The starting design was a 68-residue minibinder that laid its helix and a neighbouring strand against the sheet of small ribosomal subunit protein bS6 from the Bacteroidota/Chlorobiota group. All structures and binding effects were computed, not measured.

Target: MIHTRIYESVIILNATLEDVQIDAEVEKIKDFLQKNGAEVRAVEKWGRRRLAYAIKKKNNGFYVLYEFKAPGDVIAKLERQYHLNENIIRFLTIELDKKALKAKEVGHKMPGSEPPQQPAAAPAADAKGGTK

Starting design: GPPYPPDNLVMVIDERTGEATSADMPEELAAVIYRAVLSKGLYAEFGDERLRRWREGNRIYVYLEPIQ

A model of the two together, with the target as the first chain:
């Protein structure tokens, strides 16, 4: 029996791509998922955005979310395609277990307002193994 | 381990309340990161960095670690 899971995968496309190129890249990833047995449940284009916390460089990009159901072995294949694609500058893929699915379905977003909040409880850069 | 200085820290989640504070990022991305923490297994690449998490008390700290 093949066990499938639900995933979210965010990609960030090079912001200099024209809209036609963006649409082609979005379809290319969707087609790849379908060819590999994934059930694509949603494709959300979030548009051109910037990662404000990126320290070393500006990260203007076009953001796309894929929600899909697939066997787990598809994820390694998908991320290999991402690495080989020079138009994809960053990506993040997660599995949605029961808790995460519930949070998404009931519309749970991050509660509260935006920082500037920094916890004093994280004392050292080398920290987890070294400072505890 | 957790970042020091704070600019490597992207989110802090209070496990008791489910409330979170994030660095300045698109709201939709923050929601995905939050769901990643709920899913218990996080392996994610952000360019040349990887998302990691660290628990202390009732809080989860989410930070970026260079992949090298």
């Amino acid at each position: 029996m093949i066990h499938t899971r639900i995933y979210e995968s965010v990609i960030i496309l090079n912001a200099t791509l024209e809209d036609v190129q963006i649409d082609a890249e979005v379809e290319k990833i969707k087609d790849f998922l379908q060819k590999n047995g994934a059930e694509v449940r949603a494709v959300e284009k979030w548009g051109r955005r910037r990662l404000a916390y990126a320290i070393k460089k500006k990260n203007n990009g076009f953001y796309v979310l894929y929600e899909f159901k697939a066997p787990g072995d598809v994820i390694a294949k998908l991320e290999r395609q991402y690495h080989l694609n020079e138009n994809i500058i960053r990506f993040l893929t997660i599995e949605l277990d029961k808790k995460a699915l519930k949070a998404k379905e009931v519309g749970h977003k991050m509660p509260g307002s935006e920082p500037p909040q920094q916890p004093a409880a994280a004392p050292a850069a080398d920290a987890k193994g070294g400072t505890k | 381990g957790p970042p020091y200085p704070p600019d490597n820290l992207v989110m802090v989640i209070d496990e008791r309340t489910g409330e979170a504070t994030s660095a300045d990022m698109p709201e939709e991305l923050a929601a995905v990161i939050y769901r990643a923490v709920l899913s218990k297994g996080l392996y994610a690449e952000f360019g040349d960095e990887r998302l990691r998490r660290w628990r202390e008390g009732n809080r989860i700290y989410v930070y970026l670690e260079p992949i090298q």

On the binder's helix, Glu28 and Arg35 formed salt bridges with target Arg49 and Glu8, respectively, while Val32 lay against target Val10, Trp46, Leu92 and Ile94. On its third strand, Glu45 hydrogen-bonded to target His83, and Phe46 covered target Arg90, Phe91 and Leu92. Each mutant was built on the best design so far, termed the parent.

Glu28Met, Leu38Arg, Trp54Asp and Leu64Phe together were predicted to make the binder less potent than the parent. No reliable pose emerged. Methionine cannot keep the salt bridge to target Arg49, a plausible cost, although no swap was isolated.

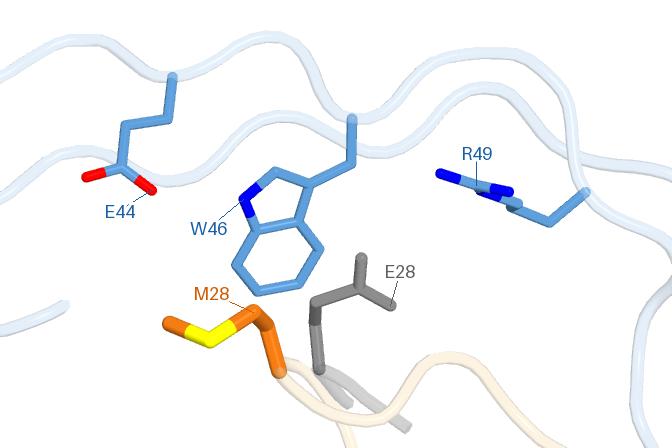
Glu28Met, with the old side chain gray, the new one orange, and target Glu44, Trp46 and Arg49 blue. Here and below, any dashes link polar atoms that lie close in one sampled model; the text goes by what most predictions agree on, which may be fewer bonds.

Against the parent, Pro6Leu, Asp24Ser, Glu28Asp and Val32Leu were expected to leave a poorer binder. Its placement was uncertain. The shorter aspartate may reach target Arg49 less easily, and leucine may fit the valine's hydrophobic patch awkwardly.

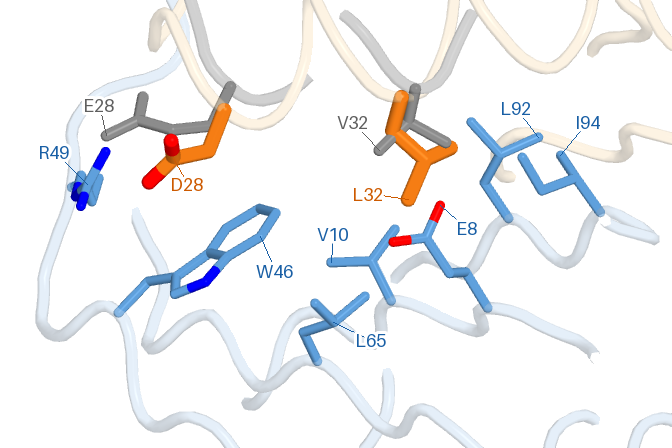
Val32Leu and Glu28Asp with target Val10, Trp46, Arg49 and Ile94.

The Tyr4Lys, Glu19Gln, Val32Thr and Glu45Met mutant was judged worse in modelled binding. Of the valine's target partners, Thr32 kept only Ile94, suggesting that a hydroxyl suits this nonpolar patch poorly. Met45 lost the hydrogen bond to target His83, and Lys4 left the target's tail.

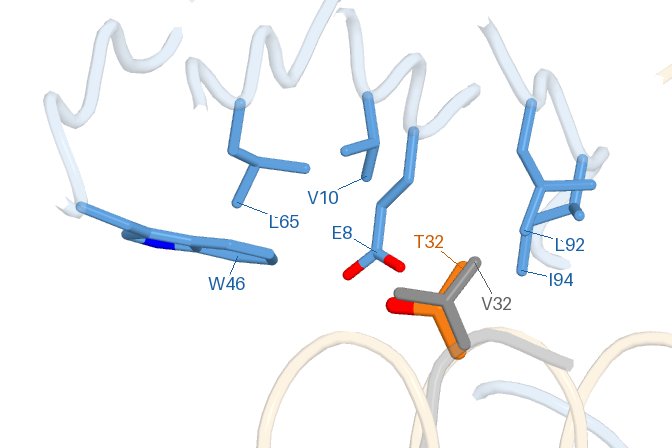
Val32Thr with target Val10, Trp46, Leu92 and Ile94.

With Glu45Arg, Phe46Trp and Glu49His, predicted binding was on par with the parent. In a shifted pose, Arg45 traded the hydrogen bond to target His83 for a salt bridge with target Glu79, while Trp46 gained target Ile12 but lost Phe91. These exchanges may have cancelled out.

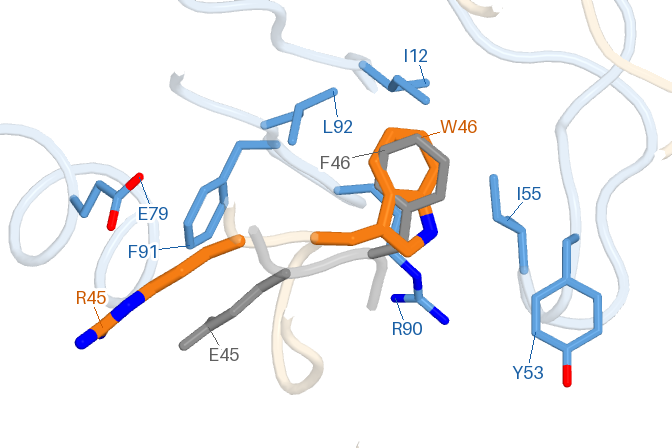
Phe46Trp and Glu45Arg with target Ile12, Glu79, Arg90 and Phe91.

For Ala20Val, Glu27Gln and Val32Ile, computed affinity declined. Val20 still met target Met110, but the binder shifted and Ile32 lost target Leu92. Isoleucine's extra methyl group may have been hard to seat.

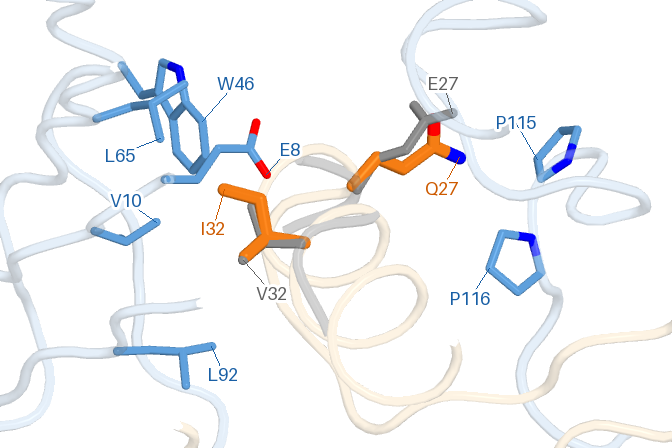
Val32Ile and Glu27Gln with target Val10, Trp46, Leu92 and Pro115.

Asn8Arg, Val10Ile and Glu45Arg were predicted to render the binder more potent, and all were carried forward. Arg45 kept the hydrogen bond to target His83 and added a backbone-to-backbone one with target Phe91, while binder Tyr43 gained target Ile75. This strand pairing may have outweighed placing Arg8 near the like-charged target Lys56.

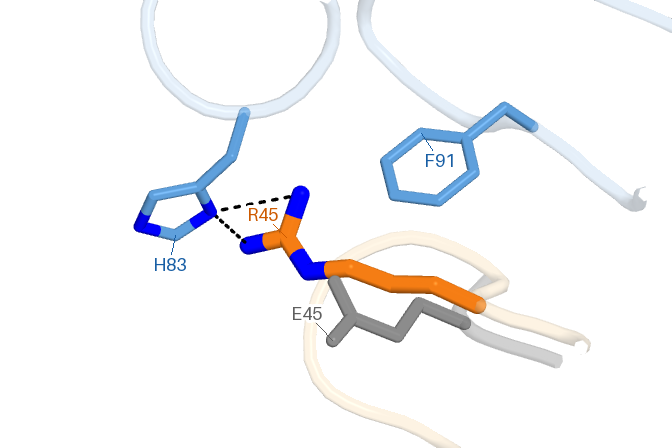
Glu45Arg with target His83 and Phe91.

Against this new parent, Leu9Met, Asp24Met and Glu49Arg were expected to leave a far poorer binder. Met9 exchanged target Pro116 and Gln118 for Pro119, and the charge reversal at binder position 49 removed a salt bridge with target Arg90. Either could have contributed.

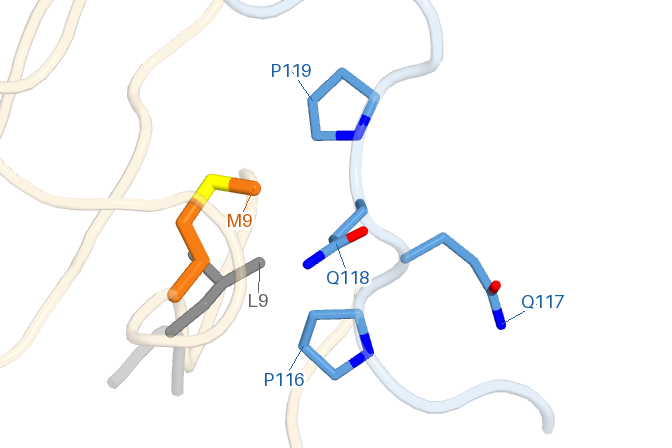
Leu9Met with target Pro116 through Pro119.

The Pro6Leu, Arg8Tyr, Arg35Leu and Asp48Tyr mutant was judged far worse in modelled binding, and could not be placed reliably. Arg35 had paired with target Glu8 and rested against target Ala100 and Lys104. Leucine offers nonpolar surface but no charge, which may explain part of the drop.

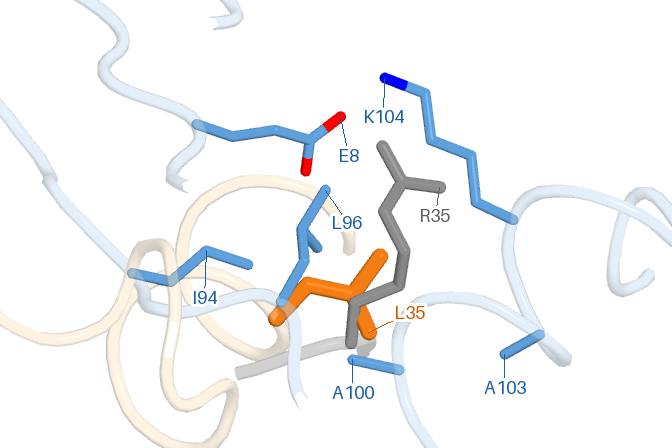
Arg35Leu, laid onto the parent's pose, with target Glu8, Ala100 and Lys104.

With Asp7Glu, Leu42Phe, Asp48Gly and Leu64Phe, predicted binding roughly matched the parent, which was retained. Phe64 settled against target Ile55 and contacts with the target's tail grew, but binder residues 43 to 45 lost packing, perhaps offsetting those gains.

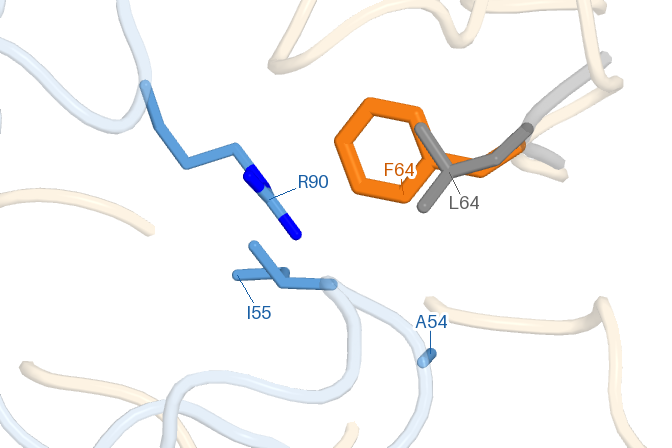
Leu64Phe with target Ala54, Ile55 and Arg90.

For Arg35Asp and Asp48Lys, computed affinity fell steeply, and no dependable pose was found. Asp48 had made no stable contact, so the likelier cause was at position 35, where an acid replaced the positive partner of target Glu8.

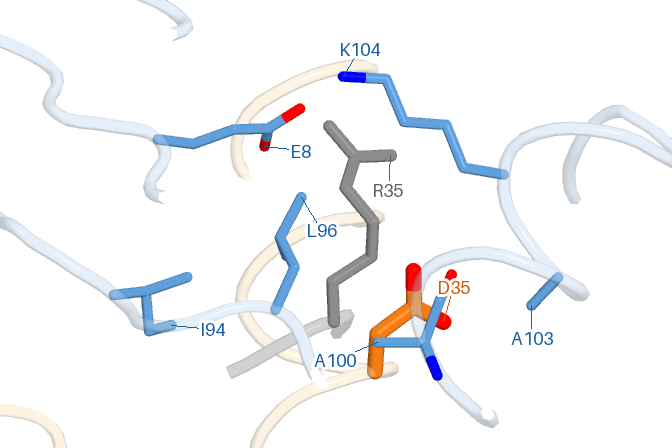
Arg35Asp with target Glu8, Ala100 and Lys104.

Val32Met, Lys40Arg, Arg45Asn and Asn58Asp were predicted to leave the binder about equally potent, and were not kept. Flexible Met32 retained the valine's partners and also reached target Glu8, Ser9 and Leu65. That broader packing may have balanced the hydrogen bonds lost from binder position 45 to target His83 and Phe91, and from position 40 to target Asp97.

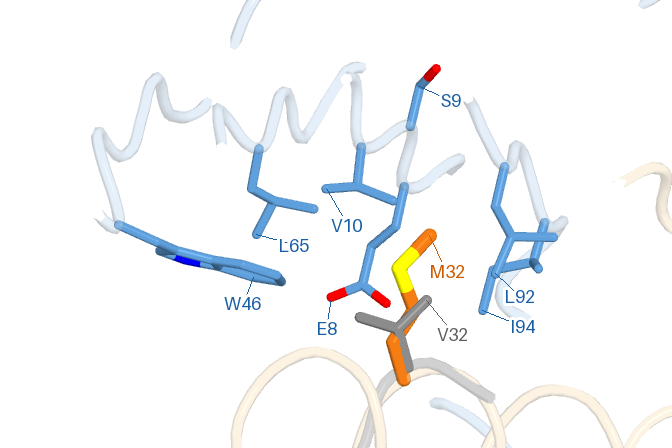
Val32Met with target Glu8, Ser9, Val10 and Leu65.

Against the parent, Asp7Glu and Leu51Gln were expected to leave binding essentially unchanged, and the parent stood. The original residues had only grazed target Lys56 and Leu92, respectively, so there was probably little to lose.

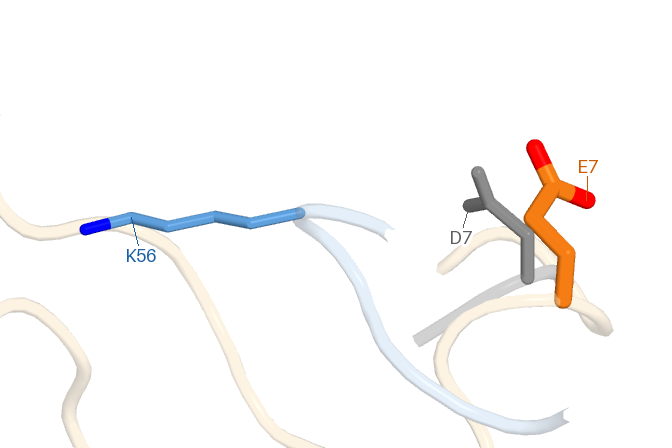
Asp7Glu with target Lys56.

The Ile10Pro, Thr21Ser, Ala30Arg and Val32Met mutant was judged far worse in modelled binding. Its pose was unresolved. Because Met32 had been tolerated earlier, likelier causes were proline disrupting the binder's first strand or bulky Arg30 crowding the alanine's site against target Met110.

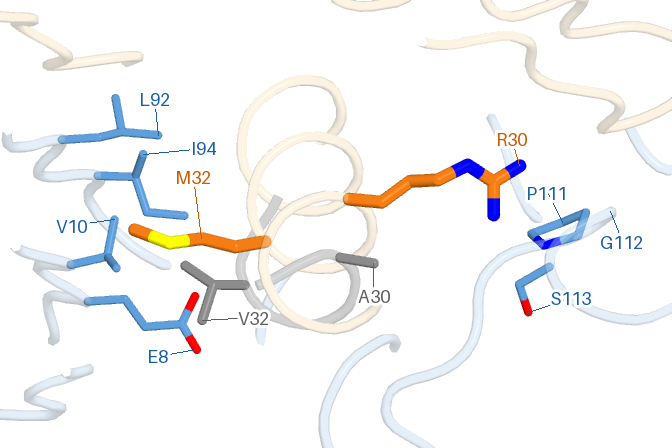
Val32Met and Ala30Arg with target Val10, Ile94 and Pro111.

With Met25Glu, Tyr43Arg and Ala44Met, predicted binding was looser than the parent's. Glu25 gained target Ala52, but Arg43 gave up the tyrosine's contacts with target Ile75 and Glu79. Met44 only brushed target Leu92, where the smaller alanine had apparently fitted better.

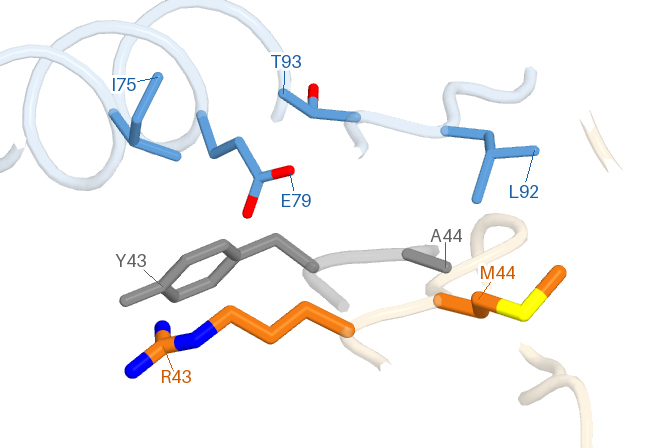
Tyr43Arg and Ala44Met with target Ile75, Glu79, Leu92 and Thr93.

For Val37Ala, Tyr43Glu, Phe46Trp and Glu49His, computed affinity improved, and this mutant became the parent. Trp46 reached target Ile12 while keeping Arg90, Phe91 and Leu92. Its larger ring may have outweighed the loss of Tyr43's packing and Glu49's salt bridge to target Arg90, although tryptophan had brought no net gain in its earlier combination.

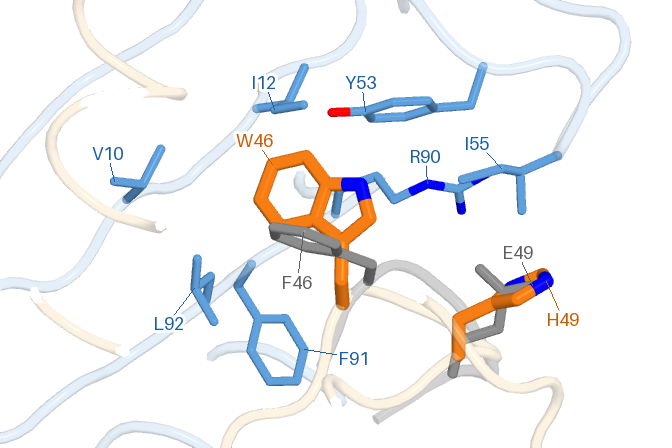
Phe46Trp and Glu49His with target Ile12, Arg90, Phe91 and Leu92.

Leu9Lys, Ala30Ile, Leu51Lys and Tyr61His were predicted to render the binder far less potent, with no trustworthy pose. Leu9 and Tyr61 had together covered target Pro116 through Pro119, a proline-rich stretch that a charged lysine and a smaller, polar histidine may suit poorly.

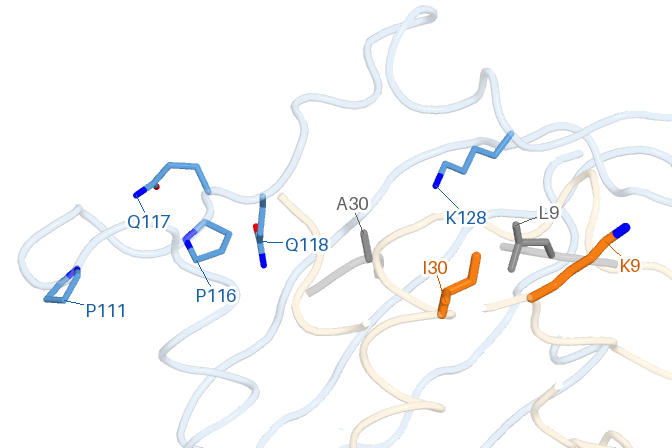
Leu9Lys and Ala30Ile with target Pro111, Pro116, Gln117 and Gln118.

Against the parent, Pro2Leu, Asp48Leu and Tyr63Ser were expected to leave a much poorer binder. The pose moved, Leu2 lost the proline's contacts with target Gln118 and Pro119, and Ser63 lost the tyrosine's hydrogen bond to Gln118. Binder Tyr4, Thr21 and Tyr61 also lost contacts, suggesting a general release of the target's tail.

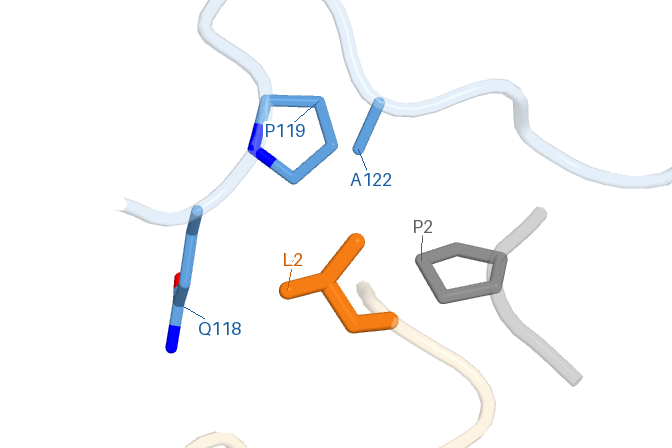
Pro2Leu, with the parent laid onto the new pose, beside target Gln118, Pro119 and Ala122.

The Lys40Ala and Leu64Phe mutant was judged better in modelled binding, and both swaps were kept. Ala40 preserved the backbone hydrogen bond to target Asp97, while Phe64 held target Tyr53 and added Ala54. The broader ring may have helped, but it had also appeared in mutants that did not improve, so neither swap could be credited alone.

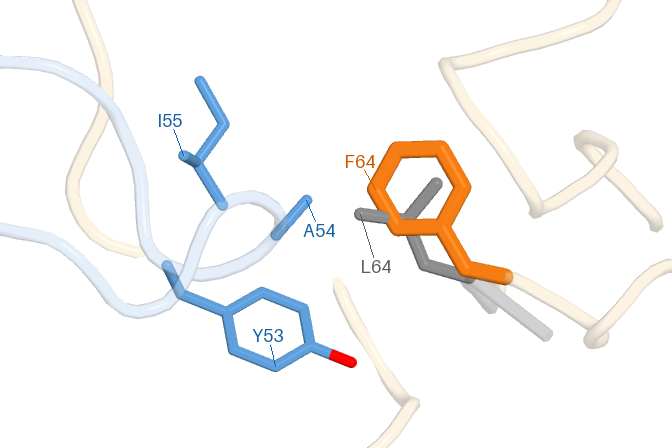
Leu64Phe with target Tyr53, Ala54 and Ile55.

With Leu9Ile, Glu15Pro and Tyr61Phe, predicted binding was looser than the new parent's. The binder shifted, Ile9 and Phe61 lost their hold on target Pro116 through Pro119, and binder Pro2, Tyr4 and Pro6 left target Gln118. Leucine's shape or tyrosine's hydroxyl may have mattered, though the contacts did not single out either.

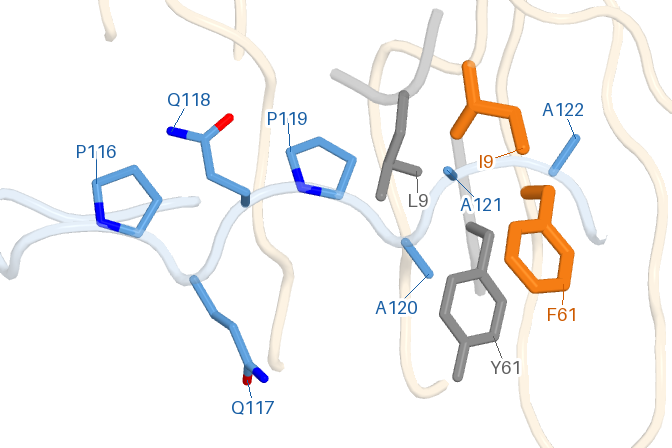
Leu9Ile and Tyr61Phe with target Pro116 through Ala122.

The best design overall combined Asn8Arg, Val10Ile, Val37Ala, Lys40Ala, Tyr43Glu, Glu45Arg, Phe46Trp, Glu49His and Leu64Phe. It was predicted to bind far better than the starting design, through a confidently modelled interface.

Final design: GPPYPPDRLIMVIDERTGEATSADMPEELAAVIYRAALSAGLEARWGDHRLRRWREGNRIYVYFEPIQ

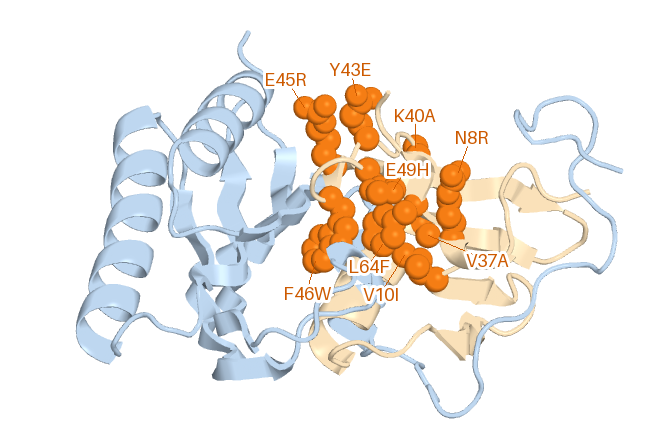
The final complex, with the target pale blue, the binder pale orange, and side chains that differ from the start as orange spheres.

For this target, the predictions favored a binder helix with a nonpolar centre between two charges: valine at position 32 against target Val10 and Ile94, glutamate at 28 for target Arg49, and arginine at 35 for target Glu8. They also favored aromatic rings around it, with Trp46 on target Ile12 and Arg90 through Leu92, and Phe64 on target Tyr53 and Ala54. Binder Leu9 and Tyr61, helped by the binder's N-terminal loop, held the target's proline-rich tail.

Because swaps always came in groups, these preferences remained inferences. The predictions argued against disturbing either helix salt bridge, placing threonine, isoleucine or leucine at binder position 32, putting proline in the binder's first strand, or replacing the residues that grip the target's tail, even with similar side chains.